The binder covered a mostly helical surface of a STAS domain-containing protein from Streptomyces, where a tyrosine and several nonpolar side chains lay among charged and polar residues.

The target sequence was: MSAAPYGTDLGSSAHVRLKSVDAGRAELALSGEVTGNAALEIEECLSHKSLRGVCEWVLDLSEVEYLDATCAYALMRPLVEGSPPPVVIVRGARRRVRRTLHETGAEKLLHIED

The binder was a nanobody (VHH), and its starting sequence was: QVQLQESGGGLVQAGGSLRLSCAASGSDFSIAAVGWYRQAPGKQRELVAVIGRTLANYADSVKGRFTISRDNAKNTVYLQMDSLRPEDTAVYYCNALILGTIPAFYWGQGTQVTVSS

The predicted pose of the binder on its target:
């Protein structure tokens, strides 16, 4: 099997990067203007088979300048529909991003760090 | 438990309009966000529009033609579809993030939209 490493094979995504996956913990980062078609990148990345069974996910949003409702919605779908759903910790979300997360109800699913 | 019911689909001529509804029913819930999806024959399901509490966003293919809105008093979300094209032909599904004791996504059964040329 000639599959590339999971952390480097996320479709050359401009907005979503899987930084690391180990036993029990995954680290992901989003960056830039995360809008529109970036939702597809998010759904693909968060549905990646390497994340199955990983119980703790860290989402680094510190480099996200803007997050629209479509992309916020895409962030939440795999998290709610997981079995069991992971515990998801959000780091670095700026005020504008936090507002979008609030507007979509994401704060009920995510542990948002100050 | 919450149920979602879509309505408003049908057959319409190109250039015409339809208004889809997604009504949520049940007890002790609120709607956090709703996405409208569509799936045409032979194509993957795609997200068309989403609305949170106040913010709405659209796929590029429908911007300017479709408008998503919500009426919280009726627990209903609408998709107003104007300037319809044959390419908009699909089964349209609503999917809602519902806040109760445990947040969960619910799907409707789908409603067919057919746009004739």
């Amino acid at each position: 099997m000639s599959a590339a490493p999971y952390g480097t094979d996320l479709g050359s995504s401009a907005h979503v990067r899987l930084k690391s996956v180990d036993a029990g913990r995954a680290e992901l980062a989003l960056s830039g203007e995360v809008t529109g078609n970036a939702a597809l990148e998010i759904e693909e990345c968060l549905s990646h088979k390497s994340l199955r069974g990983v119980c703790e996910w860290v989402l680094d949003l510190s480099e996200v300048e803007y997050l629209d409702a479509t992309c916020a919605y895409a962030l939440m779908r795999p998290l709610v529909e997981g079995s069991p759903p992971p515990v998801v910790i959000v780091r670095g979300a700026r005020r504008r991003v936090r507002r979008t997360l609030h507007e979509t109800g994401a704060e009920k699913l995510l542990h948002i760090e100050d | 438990q919450v149920q979602l019911q879509e309505s408003g689909g049908g057959l319409v001529q190109a250039g015409g309009s339809l208004r889809l509804s997604c009504a949520a029913s049940g007890s002790d819930f609120s709607i956090a966000a709703v996405g409208w999806y569509r799936q045409a024959p032979g194509k993957q399901r795609e997200l068309v529009a989403v609305i949170g509490r106040t913010l709405a966003n659209y796929a590029d293919s429908v911007k300017g033609r479709f408008t998503i809105s919500r009426d919280n008093a009726k627990n209903t979300v609408y998709l107003q579809m104007d300037s319809l094209r044959p390419e908009d032909t699909a089964v349209y599904y609503c999917n809602a993030l519902i806040l109760g004791t445990i947040p969960a996504f619910y799907w409707g059964q789908g409603t067919q939209v057919t746009v004739s040329s």

Residues are numbered sequentially along each chain, not by an antibody scheme. All structures and binding effects described here were computed, and none was measured.

In the starting model, target Y73 met binder residues from the framework and all three CDR loops. CDR2 lay over target D68, A69, T70, T100 and E103, while CDR3 covered target M76, R77, V80, K108 and L109. Each candidate was a single mutation of the best design so far and was compared with it.

The first candidate, V50Q, replaced a CDR2 valine that rested against target A69, T70 and Y73. Its predicted effect was to weaken binding greatly. No reliable pose emerged, but a longer, polar side chain probably fitted poorly among these methyl groups and the tyrosine ring.

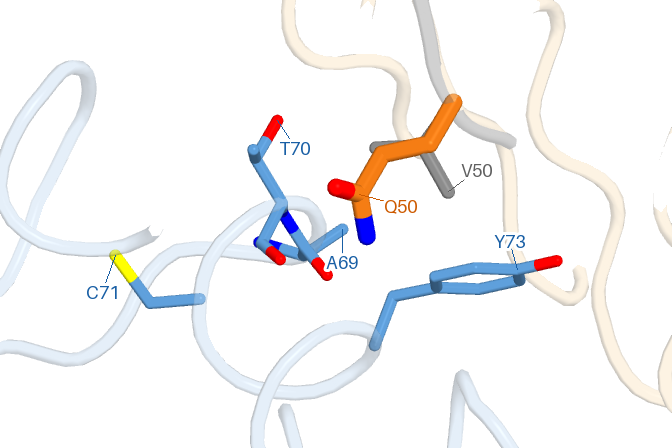
V50Q is laid onto the earlier pose, with the old side chain gray, the new one orange and target A69, T70, C71 and Y73 blue. These views use one predicted model apiece and draw its polar contacts as dashes; the text counts only contacts that most of the models share.

R53P removed a CDR2 arginine that hydrogen-bonded to the backbones of target H102 and E103 and formed a salt bridge with target E107. With this mutation, the complex was expected to form far less readily. Its geometry was uncertain. Proline lacks both the charge and a backbone NH, and it may also have distorted the loop.

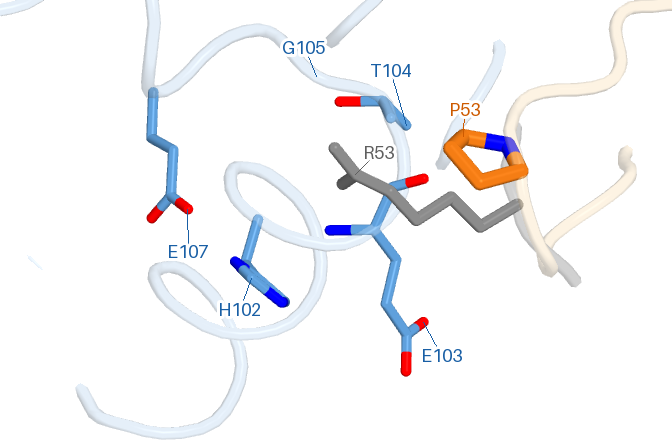
R53P is shown with target H102, E103 and E107.

In CDR3, L97R replaced a leucine touching target M76 and L109. The change was predicted to hurt binding badly. The binder could not be placed with confidence, plausibly because burying a charge against these nonpolar residues was costly.

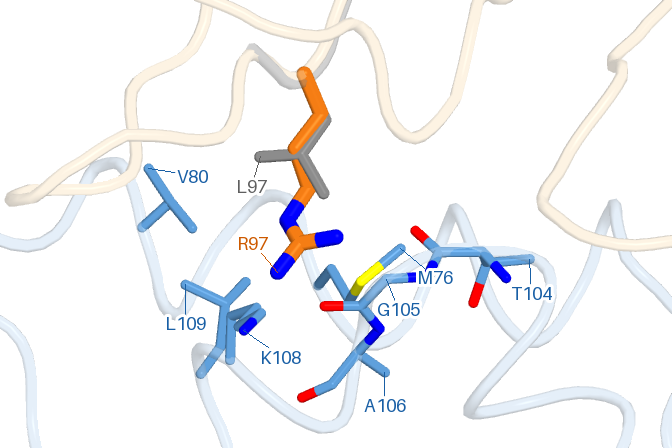
L97R is laid onto the earlier pose near target M76, K108 and L109.

A33W put tryptophan in place of a CDR1 alanine tucked against target Y73 and T104. The modelled interaction lost much of its strength relative to the starting design. No dependable arrangement was found, and the likeliest explanation was too little room for the rings.

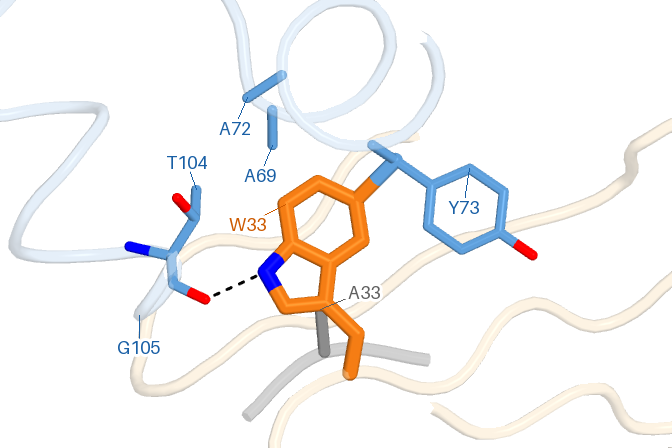
A33W is shown with target A69, Y73 and T104.

L97G removed the binder side chain that lay against target M76 and L109. According to the structural model, it sharply decreased binding. The pose was unresolved, but glycine presumably left the nonpolar patch uncovered and made CDR3 more flexible.

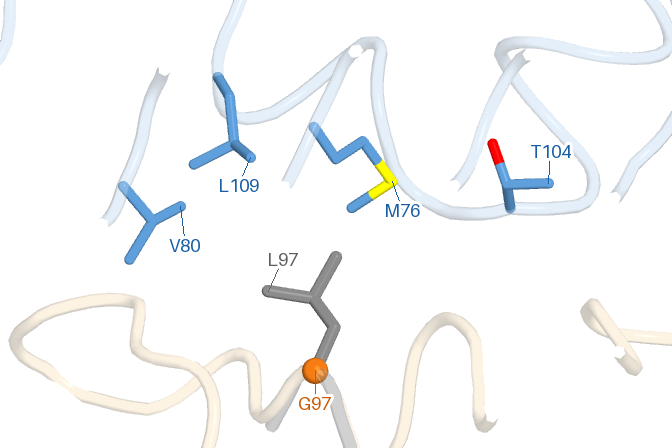
L97G is shown with target M76, V80 and L109.

L55G took away a CDR2 leucine that leaned on target T100 and E103. What this did in the prediction was weaken binding severely. No trustworthy contacts could be assigned, though lost packing against the threonine and the glutamate's carbon chain was a likely cause.

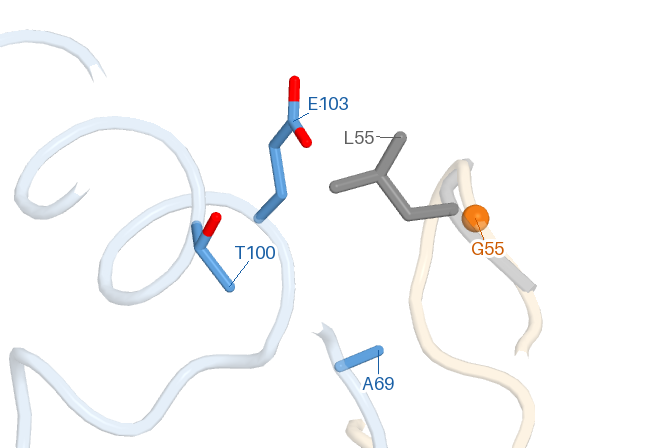
L55G is shown with target A69, T100 and E103.

A104P altered a CDR3 alanine that only grazed target V80. The complex was computed to form much less readily, with no clear pose. So slight a contact did not explain the loss; proline may have forced an unsuitable shape on the loop.

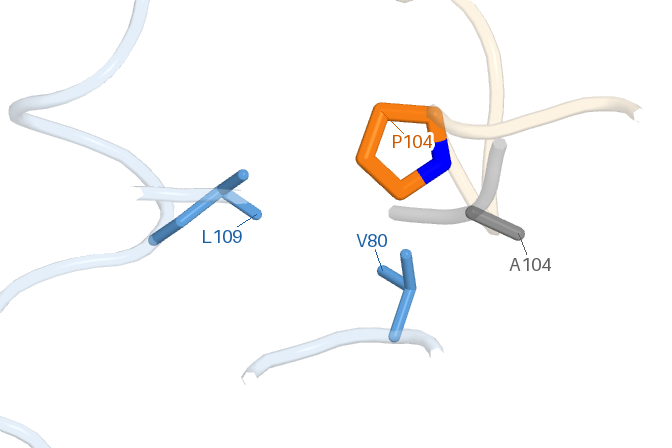
A104P is shown with target V80 and L109.

N57K replaced a CDR2 asparagine that sat against target D68 and A69 and hydrogen-bonded to the latter's backbone. The change hurt predicted binding greatly and left the binder's placement in doubt. Any attraction between lysine and target D68 apparently could not make up for a short amide positioned to bond with the backbone.

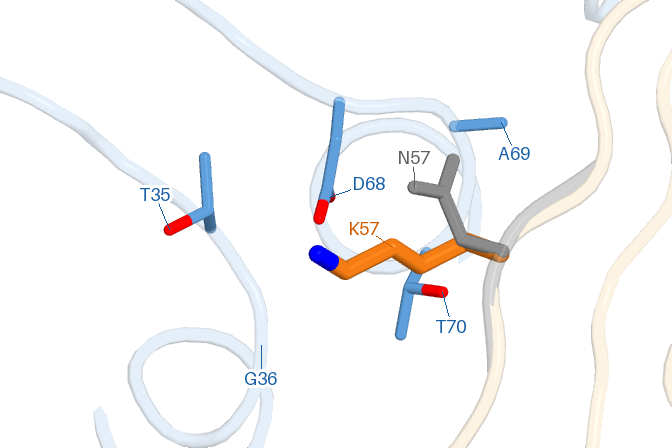
N57K is laid onto the earlier pose near target D68, A69 and T70.

L55M exchanged the binder leucine beside target T100 and E103 for methionine. The modelled interaction gained greatly in strength over the starting design, and this candidate became the best design so far. Methionine kept both contacts, reached target A69 as well, and made a hydrogen bond to target E103 through its backbone. Its longer, flexible nonpolar chain probably followed this surface better than branched leucine did.

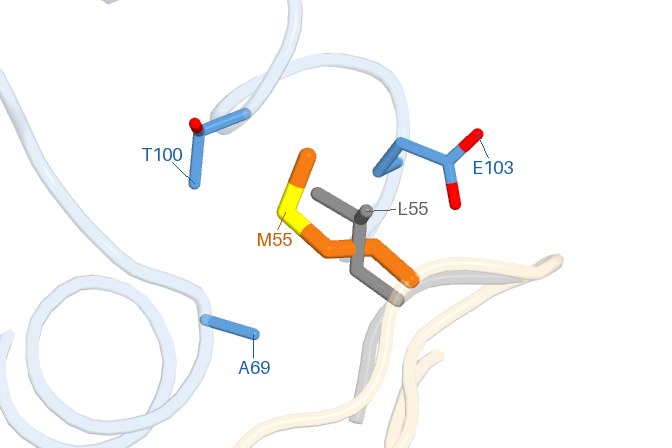
L55M is shown with target A69, T100 and E103.

With L55M in place, L97F changed a CDR3 leucine that now packed only against target M76. According to the structural model, it increased binding, and it too was carried forward. The ring touched target M76, G105, K108 and L109, suggesting that a broader nonpolar side chain filled this patch more fully. Elsewhere, the backbone of binder D60 gained a hydrogen bond to target N37, while binder Y37 lost its packing against target Y73.

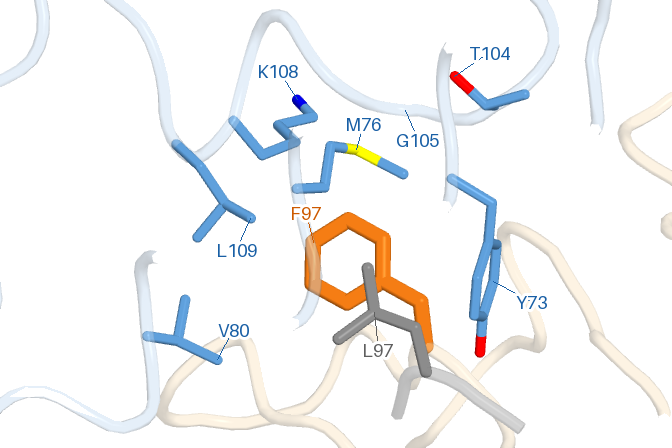
L97F is shown with target M76, G105, K108 and L109.

V50M, made in this double mutant, lengthened the binder side chain facing target A69, T70 and Y73. Its computed effect was much weaker binding. Methionine touched the same residues, but binder M55 lost its packing against target T100, and binder N57 and D60 lost hydrogen bonds to target A69 and N37, respectively. The extra length may have nudged the surfaces apart, which would also fit the glutamine result.

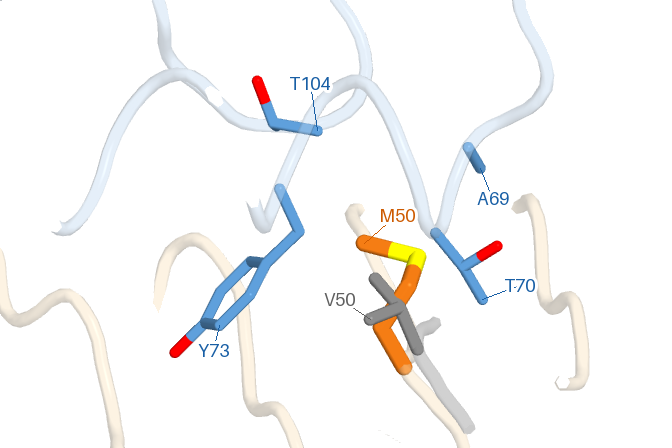
V50M is shown with target A69, T70 and Y73.

L99I swapped a CDR3 leucine lying against target K108 for its isomer. The complex was expected to form about as readily as before, and leucine was retained. Isoleucine made the same contact, so the position of the branch seemed to matter little.

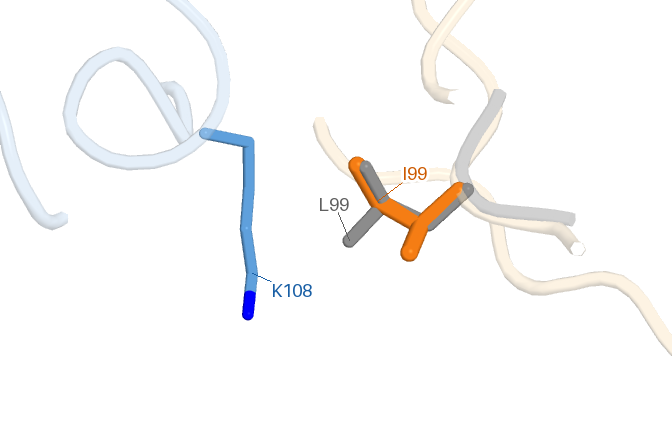
L99I is shown with target K108.

N95Y replaced a CDR3 asparagine that touched target Y73 and R77 and hydrogen-bonded to that tyrosine through both its side chain and its backbone. The change was predicted to hurt binding severely. No convincing pose resulted; the bulky ring probably crowded target Y73 and disrupted those bonds.

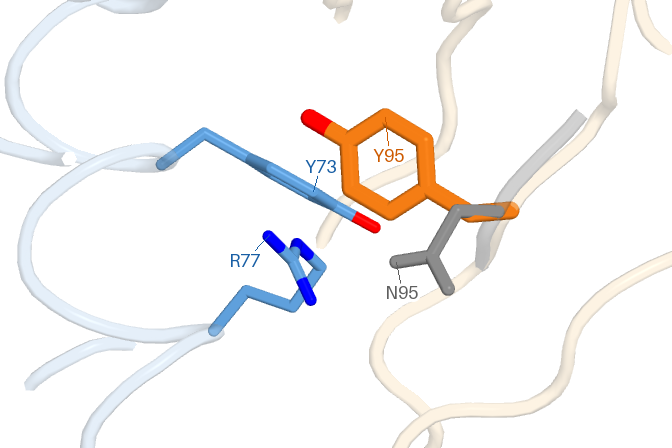
N95Y is laid onto the earlier pose beside target Y73 and R77.

V34T introduced a hydroxyl at a CDR1 position in marginal contact with target Y73. The modelled interaction kept roughly the strength of the best design so far, and the mutation was not adopted. Threonine also only brushed the tyrosine, and its resemblance to valine in shape likely left the interface undisturbed.

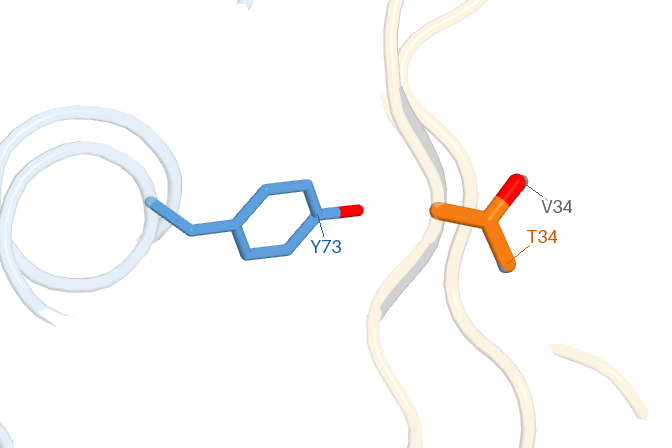
V34T is shown with target Y73.

F105L shrank a CDR3 phenylalanine that spanned target Y73, M76, R77, V80 and L109. In the structural model, binding decreased steeply. The new contacts could not be established, but leucine was probably too small to cover what the flat ring had covered.

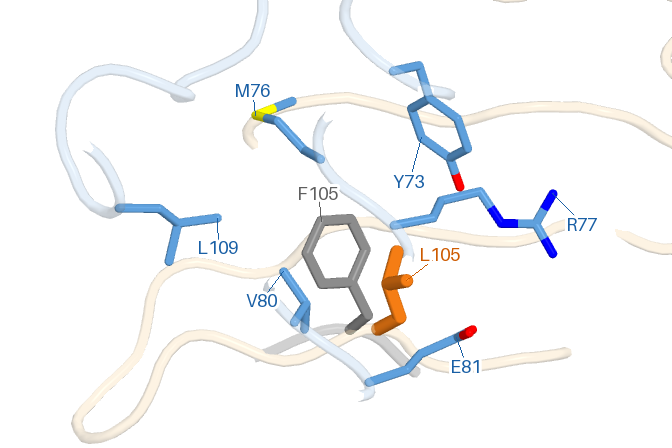
F105L is shown with target Y73, M76, R77, V80 and L109.

M55N replaced the binder methionine that lay across target A69, T100 and E103. The predicted effect was to weaken binding greatly. Asparagine kept the backbone hydrogen bond to target E103 but none of the packing, and binder F97 no longer rested against target K108. Together with the glycine result, this suggested that nonpolar reach mattered here and that the backbone bond alone was not enough.

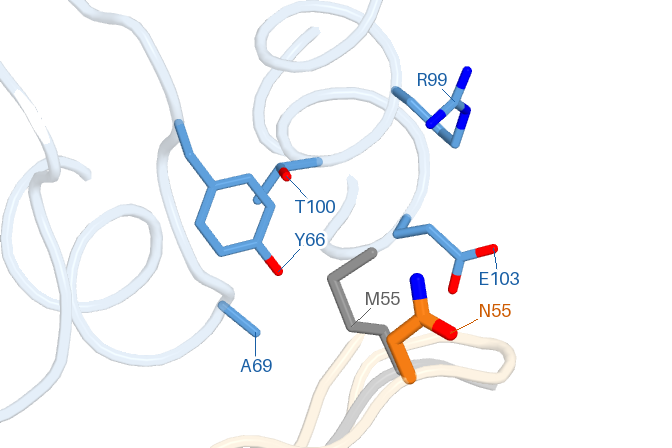
M55N is shown with target A69, T100 and E103.

L99E placed a negative charge where the binder's leucine met target K108. The complex was computed to form about as readily, so leucine again stayed. Glutamate made little contact with the lysine. The position may have contributed little, or charge attraction may have offset the lost packing.

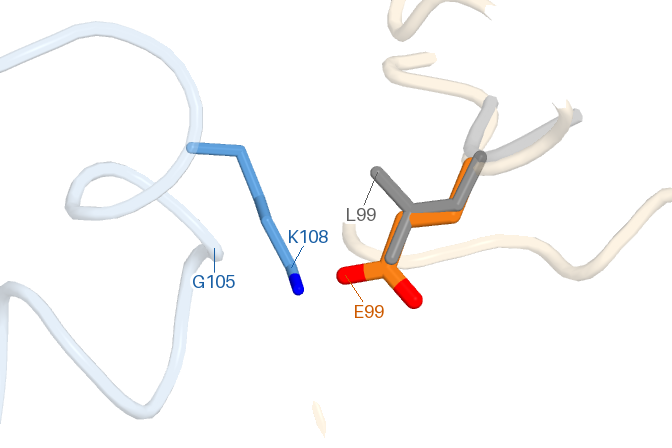
L99E is shown with target G105 and K108.

The best design overall carried L55M and L97F. It was predicted to bind far better than the starting design, with a confidently modelled interface.

Its sequence was: QVQLQESGGGLVQAGGSLRLSCAASGSDFSIAAVGWYRQAPGKQRELVAVIGRTMANYADSVKGRFTISRDNAKNTVYLQMDSLRPEDTAVYYCNAFILGTIPAFYWGQGTQVTVSS

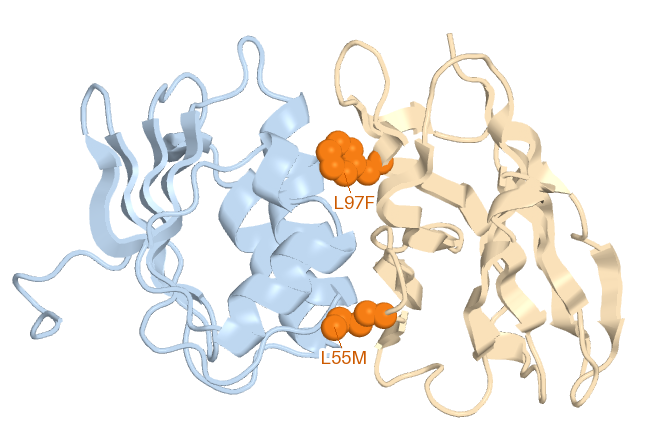
The whole final complex is shown with the target pale blue, the binder pale orange and the side chains changed by L55M and L97F as orange spheres.

Against this target, the predictions favored fuller nonpolar coverage of two patches. Binder position 55 did best with a long, flexible methionine across target A69, T100 and E103, and poorly with glycine or asparagine. Position 97 did best with an aromatic ring against target M76, G105, K108 and L109, and poorly with glycine or arginine.

Around target Y73, the predictions favored keeping binder A33 small, V50 compact and nonpolar, N95 a short hydrogen-bonding amide and F105 aromatic. They also favored keeping binder R53 and N57, which bonded to the target's backbone, although most of these positions were tested with only one alternative. Binder positions 34 and 99 tolerated the mutations tried without predicted gain. The changes to avoid, by these predictions, were added bulk near target Y73, proline at binder position 53 or 104, lysine at 57, and loss of nonpolar surface at 55, 97 or 105.